The target is a CoA-binding protein from Xanthomonas, with the sequence: MSTYHLQQVFRPSTVAVVGGSPRERSAGRAVVRNLRAAGFPGRIGWVSPRYSEIDGVRTVARLTDLPWVPDLVVITAPARIVPRIVSIAARRGVAAAIILTAGLGSGPGSPAARMESAARAKGMRIFTLLYFHAMTPELQLI

The starting design is a 66-residue minibinder: MKDYFVLINLQTGGVYAFEVDPDADPDDPPPPLIIPAPDSDPEAERYVQANRRALYRFLRRLLGRR

Folding the sequences together gives this model.
Amino acid sequence: MSTYHLQQVFRPSTVAVVGGSPRERSAGRAVVRNLRAAGFPGRIGWVSPRYSEIDGVRTVARLTDLPWVPDLVVITAPARIVPRIVSIAARRGVAAAIILTAGLGSGPGSPAARMESAARAKGMRIFTLLYFHAMTPELQLI
Amino acid sequence: MKDYFVLINLQTGGVYAFEVDPDADPDDPPPPLIIPAPDSDPEAERYVQANRRALYRFLRRLLGRR
């Protein structure tokens, strides 16, 4: 019960990346490239509304255009649309999301709060992932 | 100074921090530092520790660290 959907975060069989463009600094482009270069053994989908193909990889316009339900979605889309993406993913039965987008805010009534509520209602887990450099962990992580 | 992958549960506020050492064996990472939310579930924490290698490996792949 308490480990519900953790396997899909740790060992996803299918991943959909939401967001990305051909721009050099596109986070979604980097994520897809990284997963492919690492030889991710599962299936990778790519959702990008403005581009049907990036780096020779076919995309779909909407998450709902994928003919399968991802275990995990990795979200790199602009902050203003992230809660909608999370809500759609939750309704489709996606088990987990890792959100790389910055700037979601916090507090009651915020986009993050609405997003969290929608995900909880469907049992979807939501995480953010950071990489950073710290002097010591106990003082720098907060 | 050290580098970390930090996975944060946006629903509970729980934190899993994996120390990144580019010279260490990527298949045998140290146990993660876990900062639990006030109502964190010990069973979930045990699961993360038991599966830390798979999670660390996936996060490295995701962020392009080898």

The binder's first strand pairs with target residues Ile126 to Phe132 through backbone hydrogen bonds. Its helix lies across a largely hydrophobic target surface that includes Phe10, Pro12, Leu35, Leu72 and Leu129, with Arg11 at the edge. All structures here are computed, and the effect of each substitution is predicted rather than measured.

## Mutant 1: Leu7Phe and Gln11Asn

Binder Leu7 rests against target Phe127 and Leu129. In the following loop, Gln11 touches target Glu116 and Ile126 and hydrogen-bonds to the Met124 backbone. The doubly substituted binder is predicted to grip the target about as tightly as the starting design, which is retained.

Phe7 additionally reaches target Val9 and Ile98, while Asn11 bonds to the target backbone at Met124 and Ile126 and touches Arg125. These contacts bring no evident net benefit.

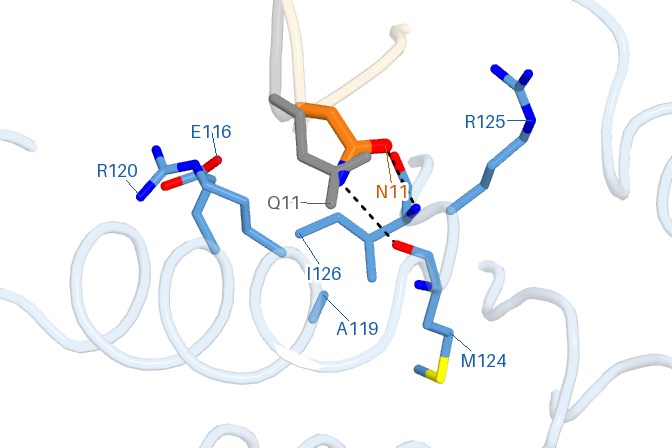
Gln11Asn, with the old side chain gray, the new one orange, and target residues including Glu116, Met124 and Ile126 blue. Each close-up shows one of several predicted models, with close polar atoms joined by dashes; the description keeps to bonds found in a majority of the models.

## Mutant 2: Tyr4Leu and Phe58Leu

Binder Tyr4, in the first strand, pairs with target Phe132 and touches Ala134. On the helix, Phe58 meets target Pro12, Val15, Phe40 and Leu72. Against the starting design, predicted binding is stronger, and this mutant becomes the best design so far.

Leu4 keeps only the backbone pairing, and Leu58 keeps target Pro12 and Leu72. Smaller side chains may let the partners settle together more easily, though this mutant cannot separate their effects.

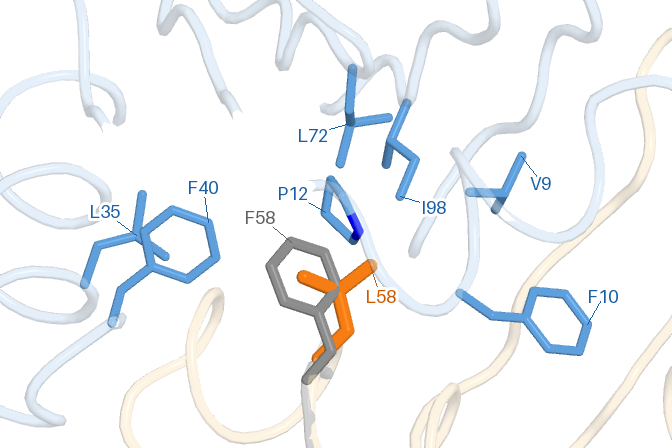
Phe58Leu among target Pro12, Phe40 and Leu72.

## Mutant 3: Leu55Glu and Arg61Phe

On the binder's helix, Leu55 contacts target Phe10, and Arg61 contacts target Ala38. With both substituted, binding is expected to fall sharply relative to the best design so far.

Phe61 adds target Leu35. Glu55 still lies against target Phe10, but binder Tyr47 and Asn51 lose touch with that ring. The cost of removing water from a carboxylate is a plausible cause, although Phe61 may contribute.

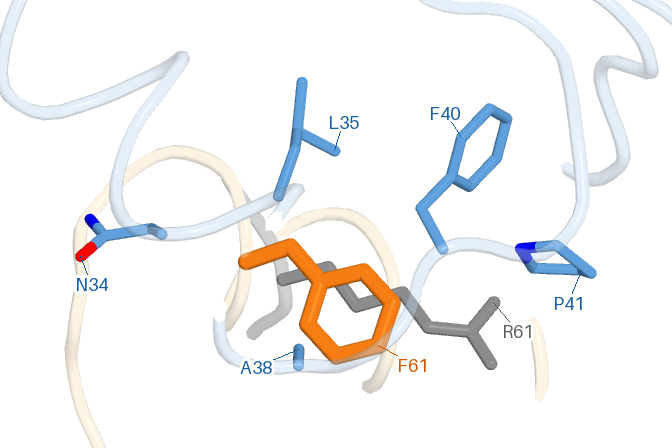
Arg61Phe near target Leu35, Ala38 and Phe40.

## Mutant 4: Arg65Ile

Arg65, in the binder's tail, lies against target Tyr131 and hydrogen-bonds to it. Judged against the best design so far, Arg65Ile confers improved predicted binding and is carried forward.

Ile65 keeps the contact without the hydrogen bond, and binder Glu43 lets go of target Ser2. A compact hydrophobic group probably suits the tyrosine ring better than a long, flexible, charged one.

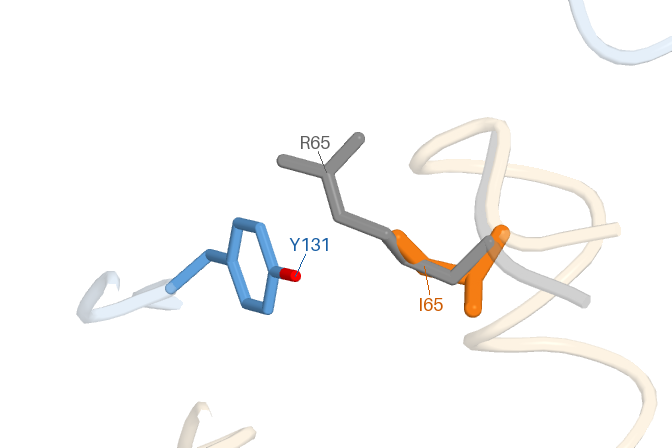
Arg65Ile beside target Tyr131.

## Mutant 5: Leu58Phe

Binder Leu58, which now touches target Pro12, returns to phenylalanine. Carrying this substitution, the design is predicted to be a weaker binder than the best so far, so leucine stays.

The ring regains target Val15, Phe40 and Leu72. Since nothing else is substituted, the preference for leucine belongs to this position. The rigid ring may crowd the site despite touching more of it.

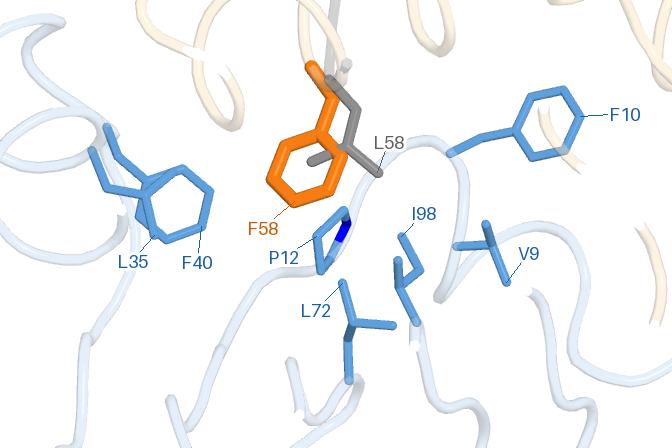
Leu58Phe among target Pro12, Leu35, Phe40 and Leu72.

## Mutant 6: Met1Leu and Asp3Arg

Binder Met1 grazes target Ala134 and Met135. Binder Asp3 touches target Tyr131 and His133, hydrogen-bonding to Tyr131 and the Ala134 backbone. This form of the binder is predicted to grip less tightly than the best design so far.

Leu1 settles against target Met135, and Arg3 keeps the aspartate's contacts except the backbone bond. Losing a short hydrogen-bond acceptor may matter, but neither substitution is tested alone.

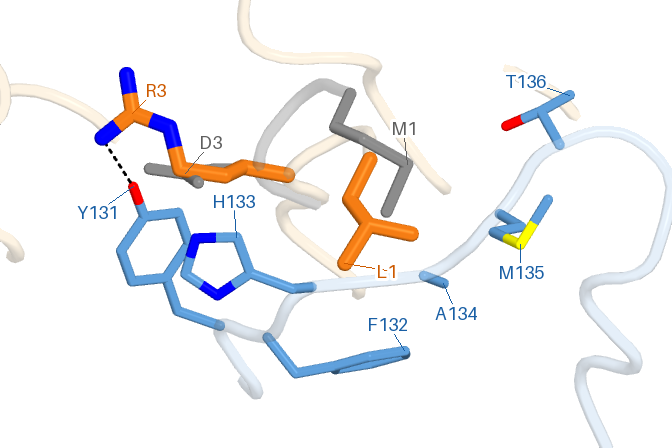
Asp3Arg and Met1Leu beside target residues Tyr131 to Thr136.

## Mutant 7: Asn9Asp and Arg61Phe

Binder Asn9 rests on target Phe127, and binder Arg61 on target Ala38. Compared with the best design so far, the pair gives weaker computed binding.

Asp9 gains a salt bridge to target Arg125, and Phe61 adds target Phe40, so the contacts do not explain the loss. Arg61Phe also appears in mutant 3, which makes it suspect without establishing it as the cause.

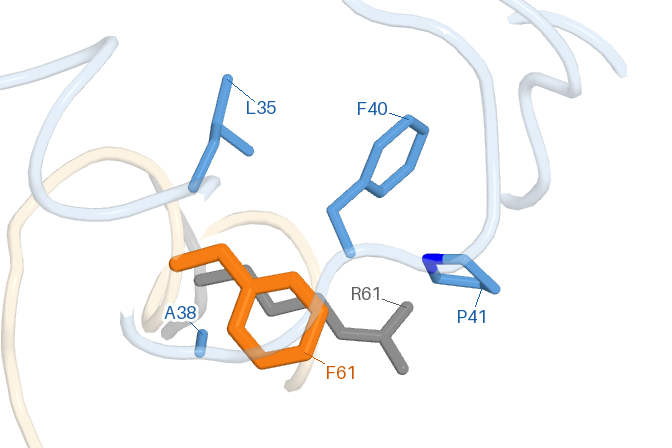
Arg61Phe near target Ala38, Phe40 and Pro41.

## Mutant 8: Ala54Glu

Ala54, on the binder's helix, touches target Arg11. With glutamate here, binding is expected to stay about level with the best design so far, and alanine is retained.

Glu54 forms a salt bridge with that arginine. At an interface edge, such pairing may only repay the cost of displacing water and restraining flexible side chains.

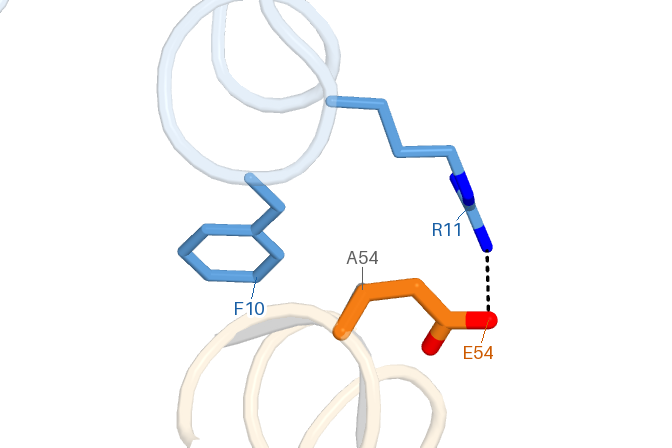
Ala54Glu beside target Phe10 and Arg11.

## Mutant 9: Leu10Gln

Binder Leu10, just past the first strand, pairs with the backbone of target Ile126 and lies against Ile126, Phe127 and Thr128. Judged against the best design so far, Leu10Gln confers no clear change in predicted binding and is not kept.

Gln10 preserves these contacts, reaches target Met115 and hydrogen-bonds to Thr128. The backbone pairing may matter more here than a hydrophobic side chain.

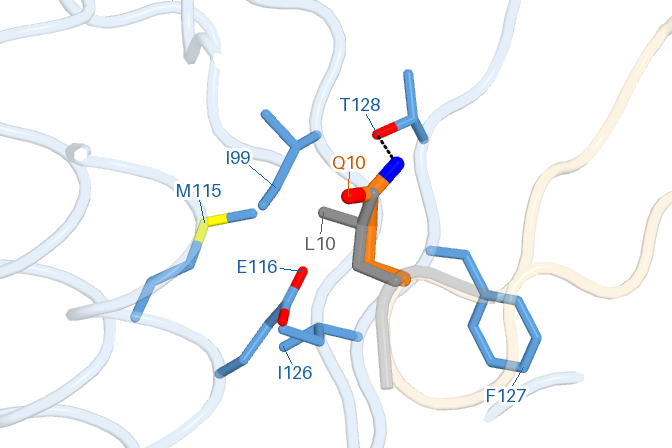
Leu10Gln among target Met115, Ile126, Phe127 and Thr128.

## Mutant 10: Leu55Met and Leu58Phe

Binder Leu55 and Leu58, a helical turn apart, touch target Phe10 and Pro12 respectively. Carrying both substitutions, the design is modelled as a weaker binder than the best so far.

Met55 stays on target Phe10, though binder Asn51 leaves it, and Phe58 again adds target Val15, Phe40 and Leu72. Leu58Phe is unfavorable by itself, so little can be concluded about methionine.

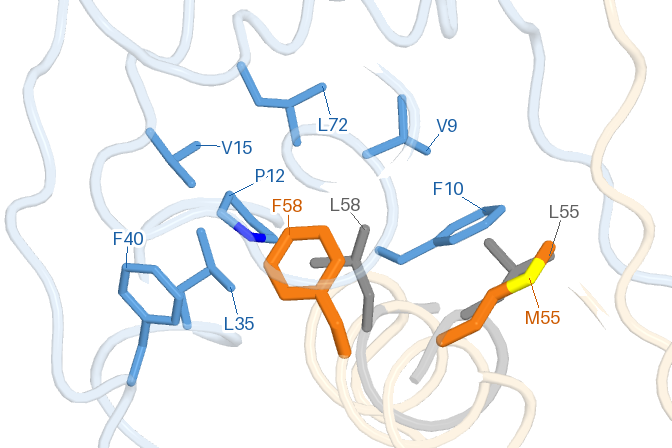
Leu58Phe and Leu55Met near target Phe10, Pro12, Val15 and Phe40.

## Mutant 11: Val6Leu and Ala44Leu

Binder Val6 pairs with target Leu130 and touches Phe132, while Ala44 on the binder's helix only brushes target Leu6 and Arg125. The form with both leucines is predicted to grip more tightly and becomes the best design so far.

Binder Leu6 keeps the valine's contacts, and Leu44 reaches target Phe10, Arg125 and Phe127. Binder Ile8 and Tyr16 also gain target Leu130 and Phe127, respectively. Filling the space beside the small alanine is a likely benefit, though either substitution could be responsible.

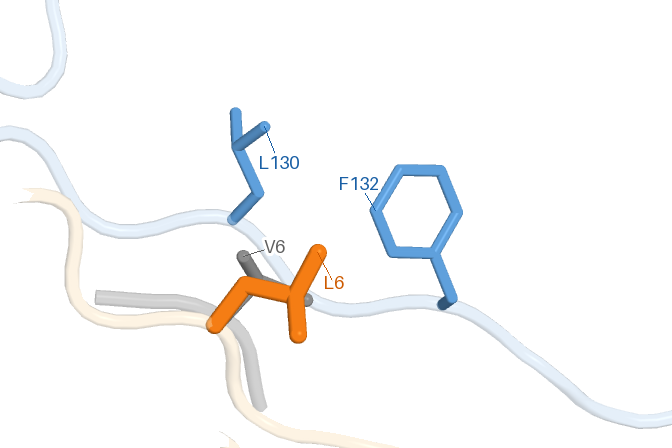
Val6Leu beside target Leu130 and Phe132.

## Mutant 12: Glu43Asp and Leu58Phe

On the binder's helix, Glu43 leans on target Leu6, and Leu58 on target Pro12 and Leu72. Against the best design so far, this mutant's predicted binding is weaker.

The shorter Asp43 hardly reaches target Ser2 and Leu6, while Phe58 makes its familiar wider contacts. The ring could again account for the decline, leaving the effect of aspartate uncertain.

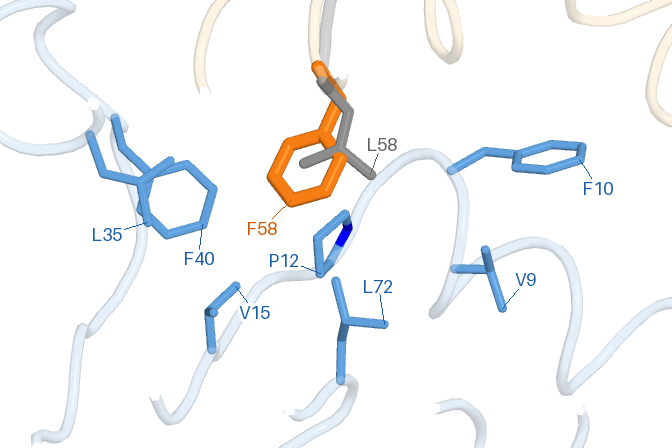
Leu58Phe among target Pro12, Val15, Phe40 and Leu72.

## Mutant 13: Lys2Arg and Leu7Phe

Binder Lys2 skims target Ala134, and binder Leu7 lies on target Phe127 and Leu129. With both replaced, binding is expected to remain roughly level, and the best design so far stands.

Arg2 stays as peripheral as the lysine. Phe7 keeps target Phe127 and exchanges Leu129 for Ile98, which may be an even trade of hydrophobic surface.

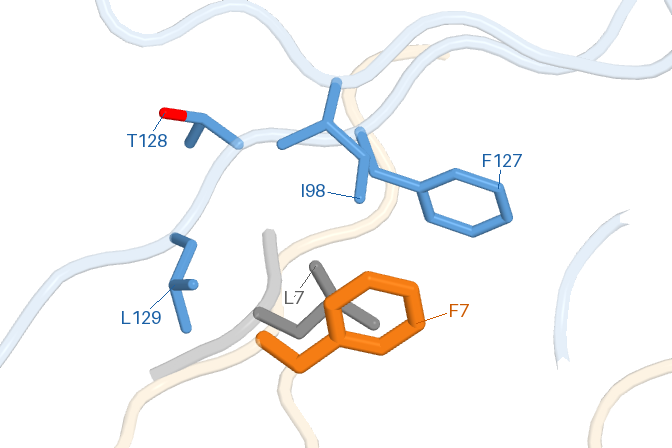
Leu7Phe near target Ile98, Phe127 and Leu129.

## Mutant 14: Lys2Arg and Pro38Thr

Binder Lys2 makes only glancing contact with target Ala134, and Pro38, in a binder loop, has no lasting target contact. Judged against the best design so far, the substitutions confer diminished predicted binding.

Arg2 pairs with the backbone of target Ala134, while binder Met1 and Asp3 lose their hold on that residue. Thr38 stays off the interface. Since Lys2Arg is tolerated in mutant 13, loss of the proline's rigidity is a possible, untested explanation.

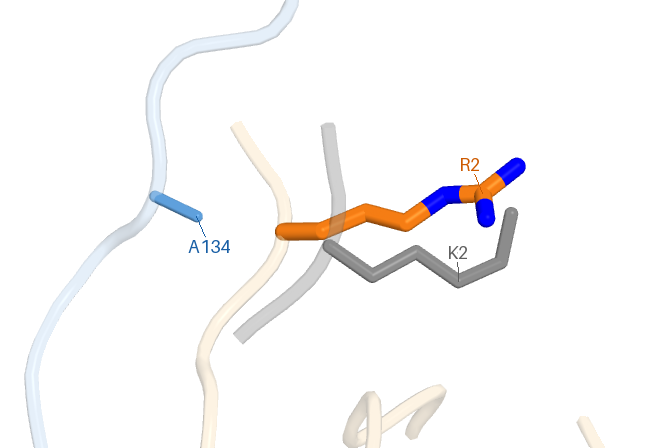
Lys2Arg beside target Ala134.

## Mutant 15: Phe5Trp and Leu55Tyr

Phe5, in the binder's first strand, touches target Leu129 and Tyr131, and binder Leu55 touches target Phe10. Carrying these substitutions, the design is predicted to be a much weaker binder than the best so far.

Trp5 keeps only target Tyr131, and Tyr55 remains on target Phe10. Binder Asp3 and Gln11 lose hydrogen bonds to the target backbone at opposite ends of the strand, suggesting that bulk at one or both positions disturbs the fit.

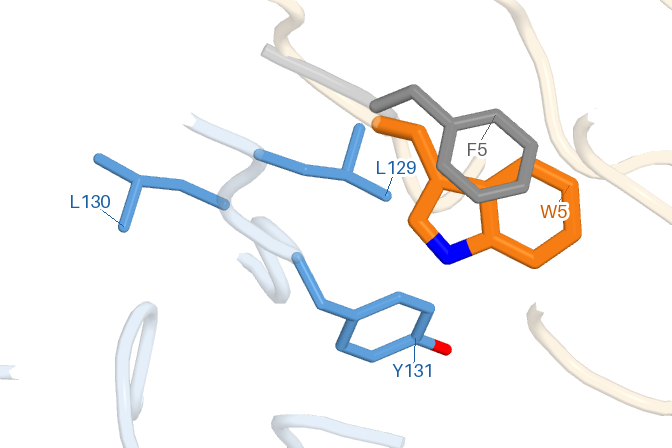
Phe5Trp beside target Leu129, Leu130 and Tyr131.

## Mutant 16: Phe5Tyr and Asn9Lys

Binder Phe5 contacts target Leu129 and Tyr131, and binder Asn9 contacts target Phe127. This form is predicted to grip far less tightly than the best design so far.

Tyr5 merely grazes target Phe132. Binder Leu7, Lys9 and Gln11 now pair with target Leu130, Thr128 and Ile126, the former partners of binder positions 6, 8 and 10. The strand has apparently slipped by one residue, which would misplace its side chains. Either substitution might trigger the slip.

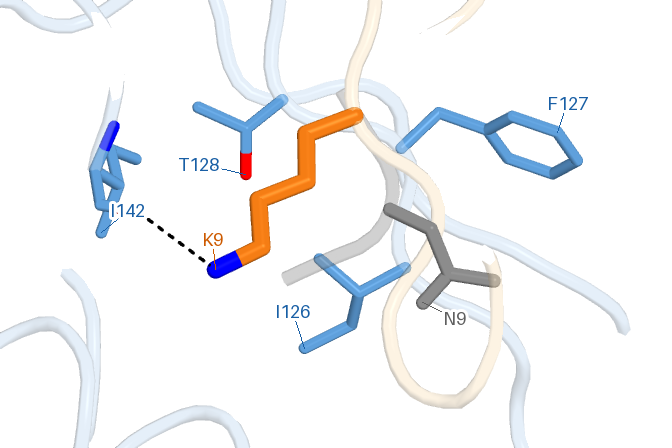
Asn9Lys near target Ile126, Phe127 and Thr128.

## Mutant 17: Leu7Phe and Thr12Ser

Binder Leu7 sits against target Phe127 and Leu129, while Thr12, in a binder loop, makes no consistent target contact. Compared with the best design so far, predicted binding is about equivalent, and neither substitution is kept.

Phe7 again exchanges target Leu129 for Ile98. Ser12 stays clear of the target, so the lost methyl group probably matters little.

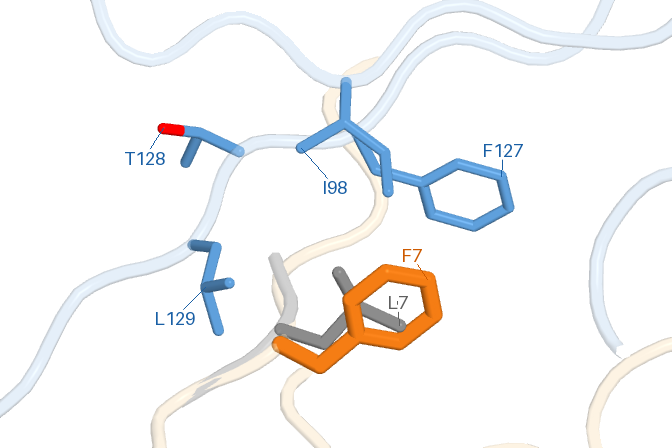
Leu7Phe beside target Ile98, Phe127 and Leu129.

## Mutant 18: Leu7Phe

Binder Leu7, the neighbor of target Phe127 and Leu129, is now substituted alone. Binding is expected to stay about level with the best design so far, so leucine remains.

Phe7 contacts target Ile98 and Phe127, while binder Tyr16 loses target Phe127. Gains and losses seem to cancel, in agreement with every paired test of this substitution.

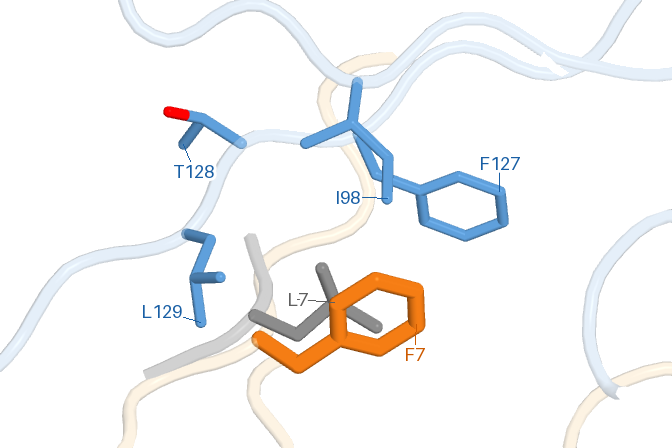
Leu7Phe among target Ile98, Phe127, Thr128 and Leu129.

## What the target favors

The best design overall is mutant 11, which carries Tyr4Leu, Val6Leu, Ala44Leu, Phe58Leu and Arg65Ile. Its predicted binding is far better than that of the starting design, and its interface is modelled with confidence.

Its sequence is: MKDLFLLINLQTGGVYAFEVDPDADPDDPPPPLIIPAPDSDPELERYVQANRRALYRLLRRLLGIR

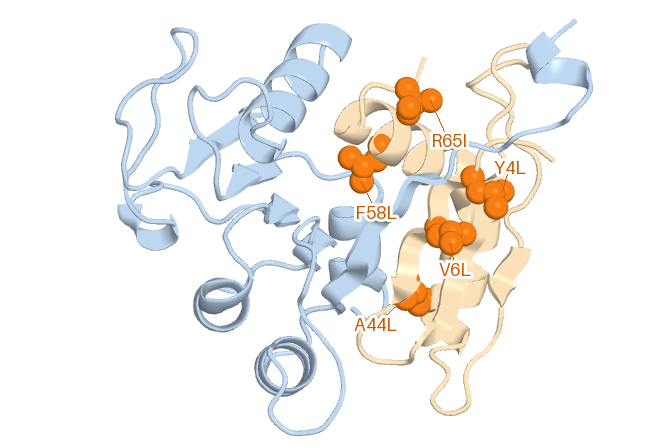
The final complex, with the target pale blue, the binder pale orange and the side chains that differ from the start as orange spheres.

The predictions favor a binder strand held in register, with positions 4, 6, 8 and 10 pairing with target Phe132, Leu130, Thr128 and Ile126. The favored binder has leucine at 4 and 6, although neither is tested alone, and retains Asp3, Phe5 and Asn9. Its position 7 accepts leucine or phenylalanine, and position 10 leucine or glutamine.

Along the helix and tail, they favor medium-sized aliphatic side chains. Binder Leu44 and Leu55 join Tyr47, Val48 and Asn51 around target Phe10. The clearest preferences, each isolated by a single substitution, are leucine over phenylalanine at binder position 58, against target Pro12 and Leu72, and isoleucine over arginine at binder position 65, against target Tyr131.

The predictions therefore argue against Phe58 in the binder. Less certainly, because the evidence comes from paired substitutions, they disfavor a charged or aromatic residue at 55, a larger ring at 5, a charge at 9, phenylalanine at 61 and the loss of Pro38. Added salt bridges to target Arg11 or Arg125 come with no predicted gain. This target appears to want well-fitted hydrophobic side chains around an undisturbed strand pairing.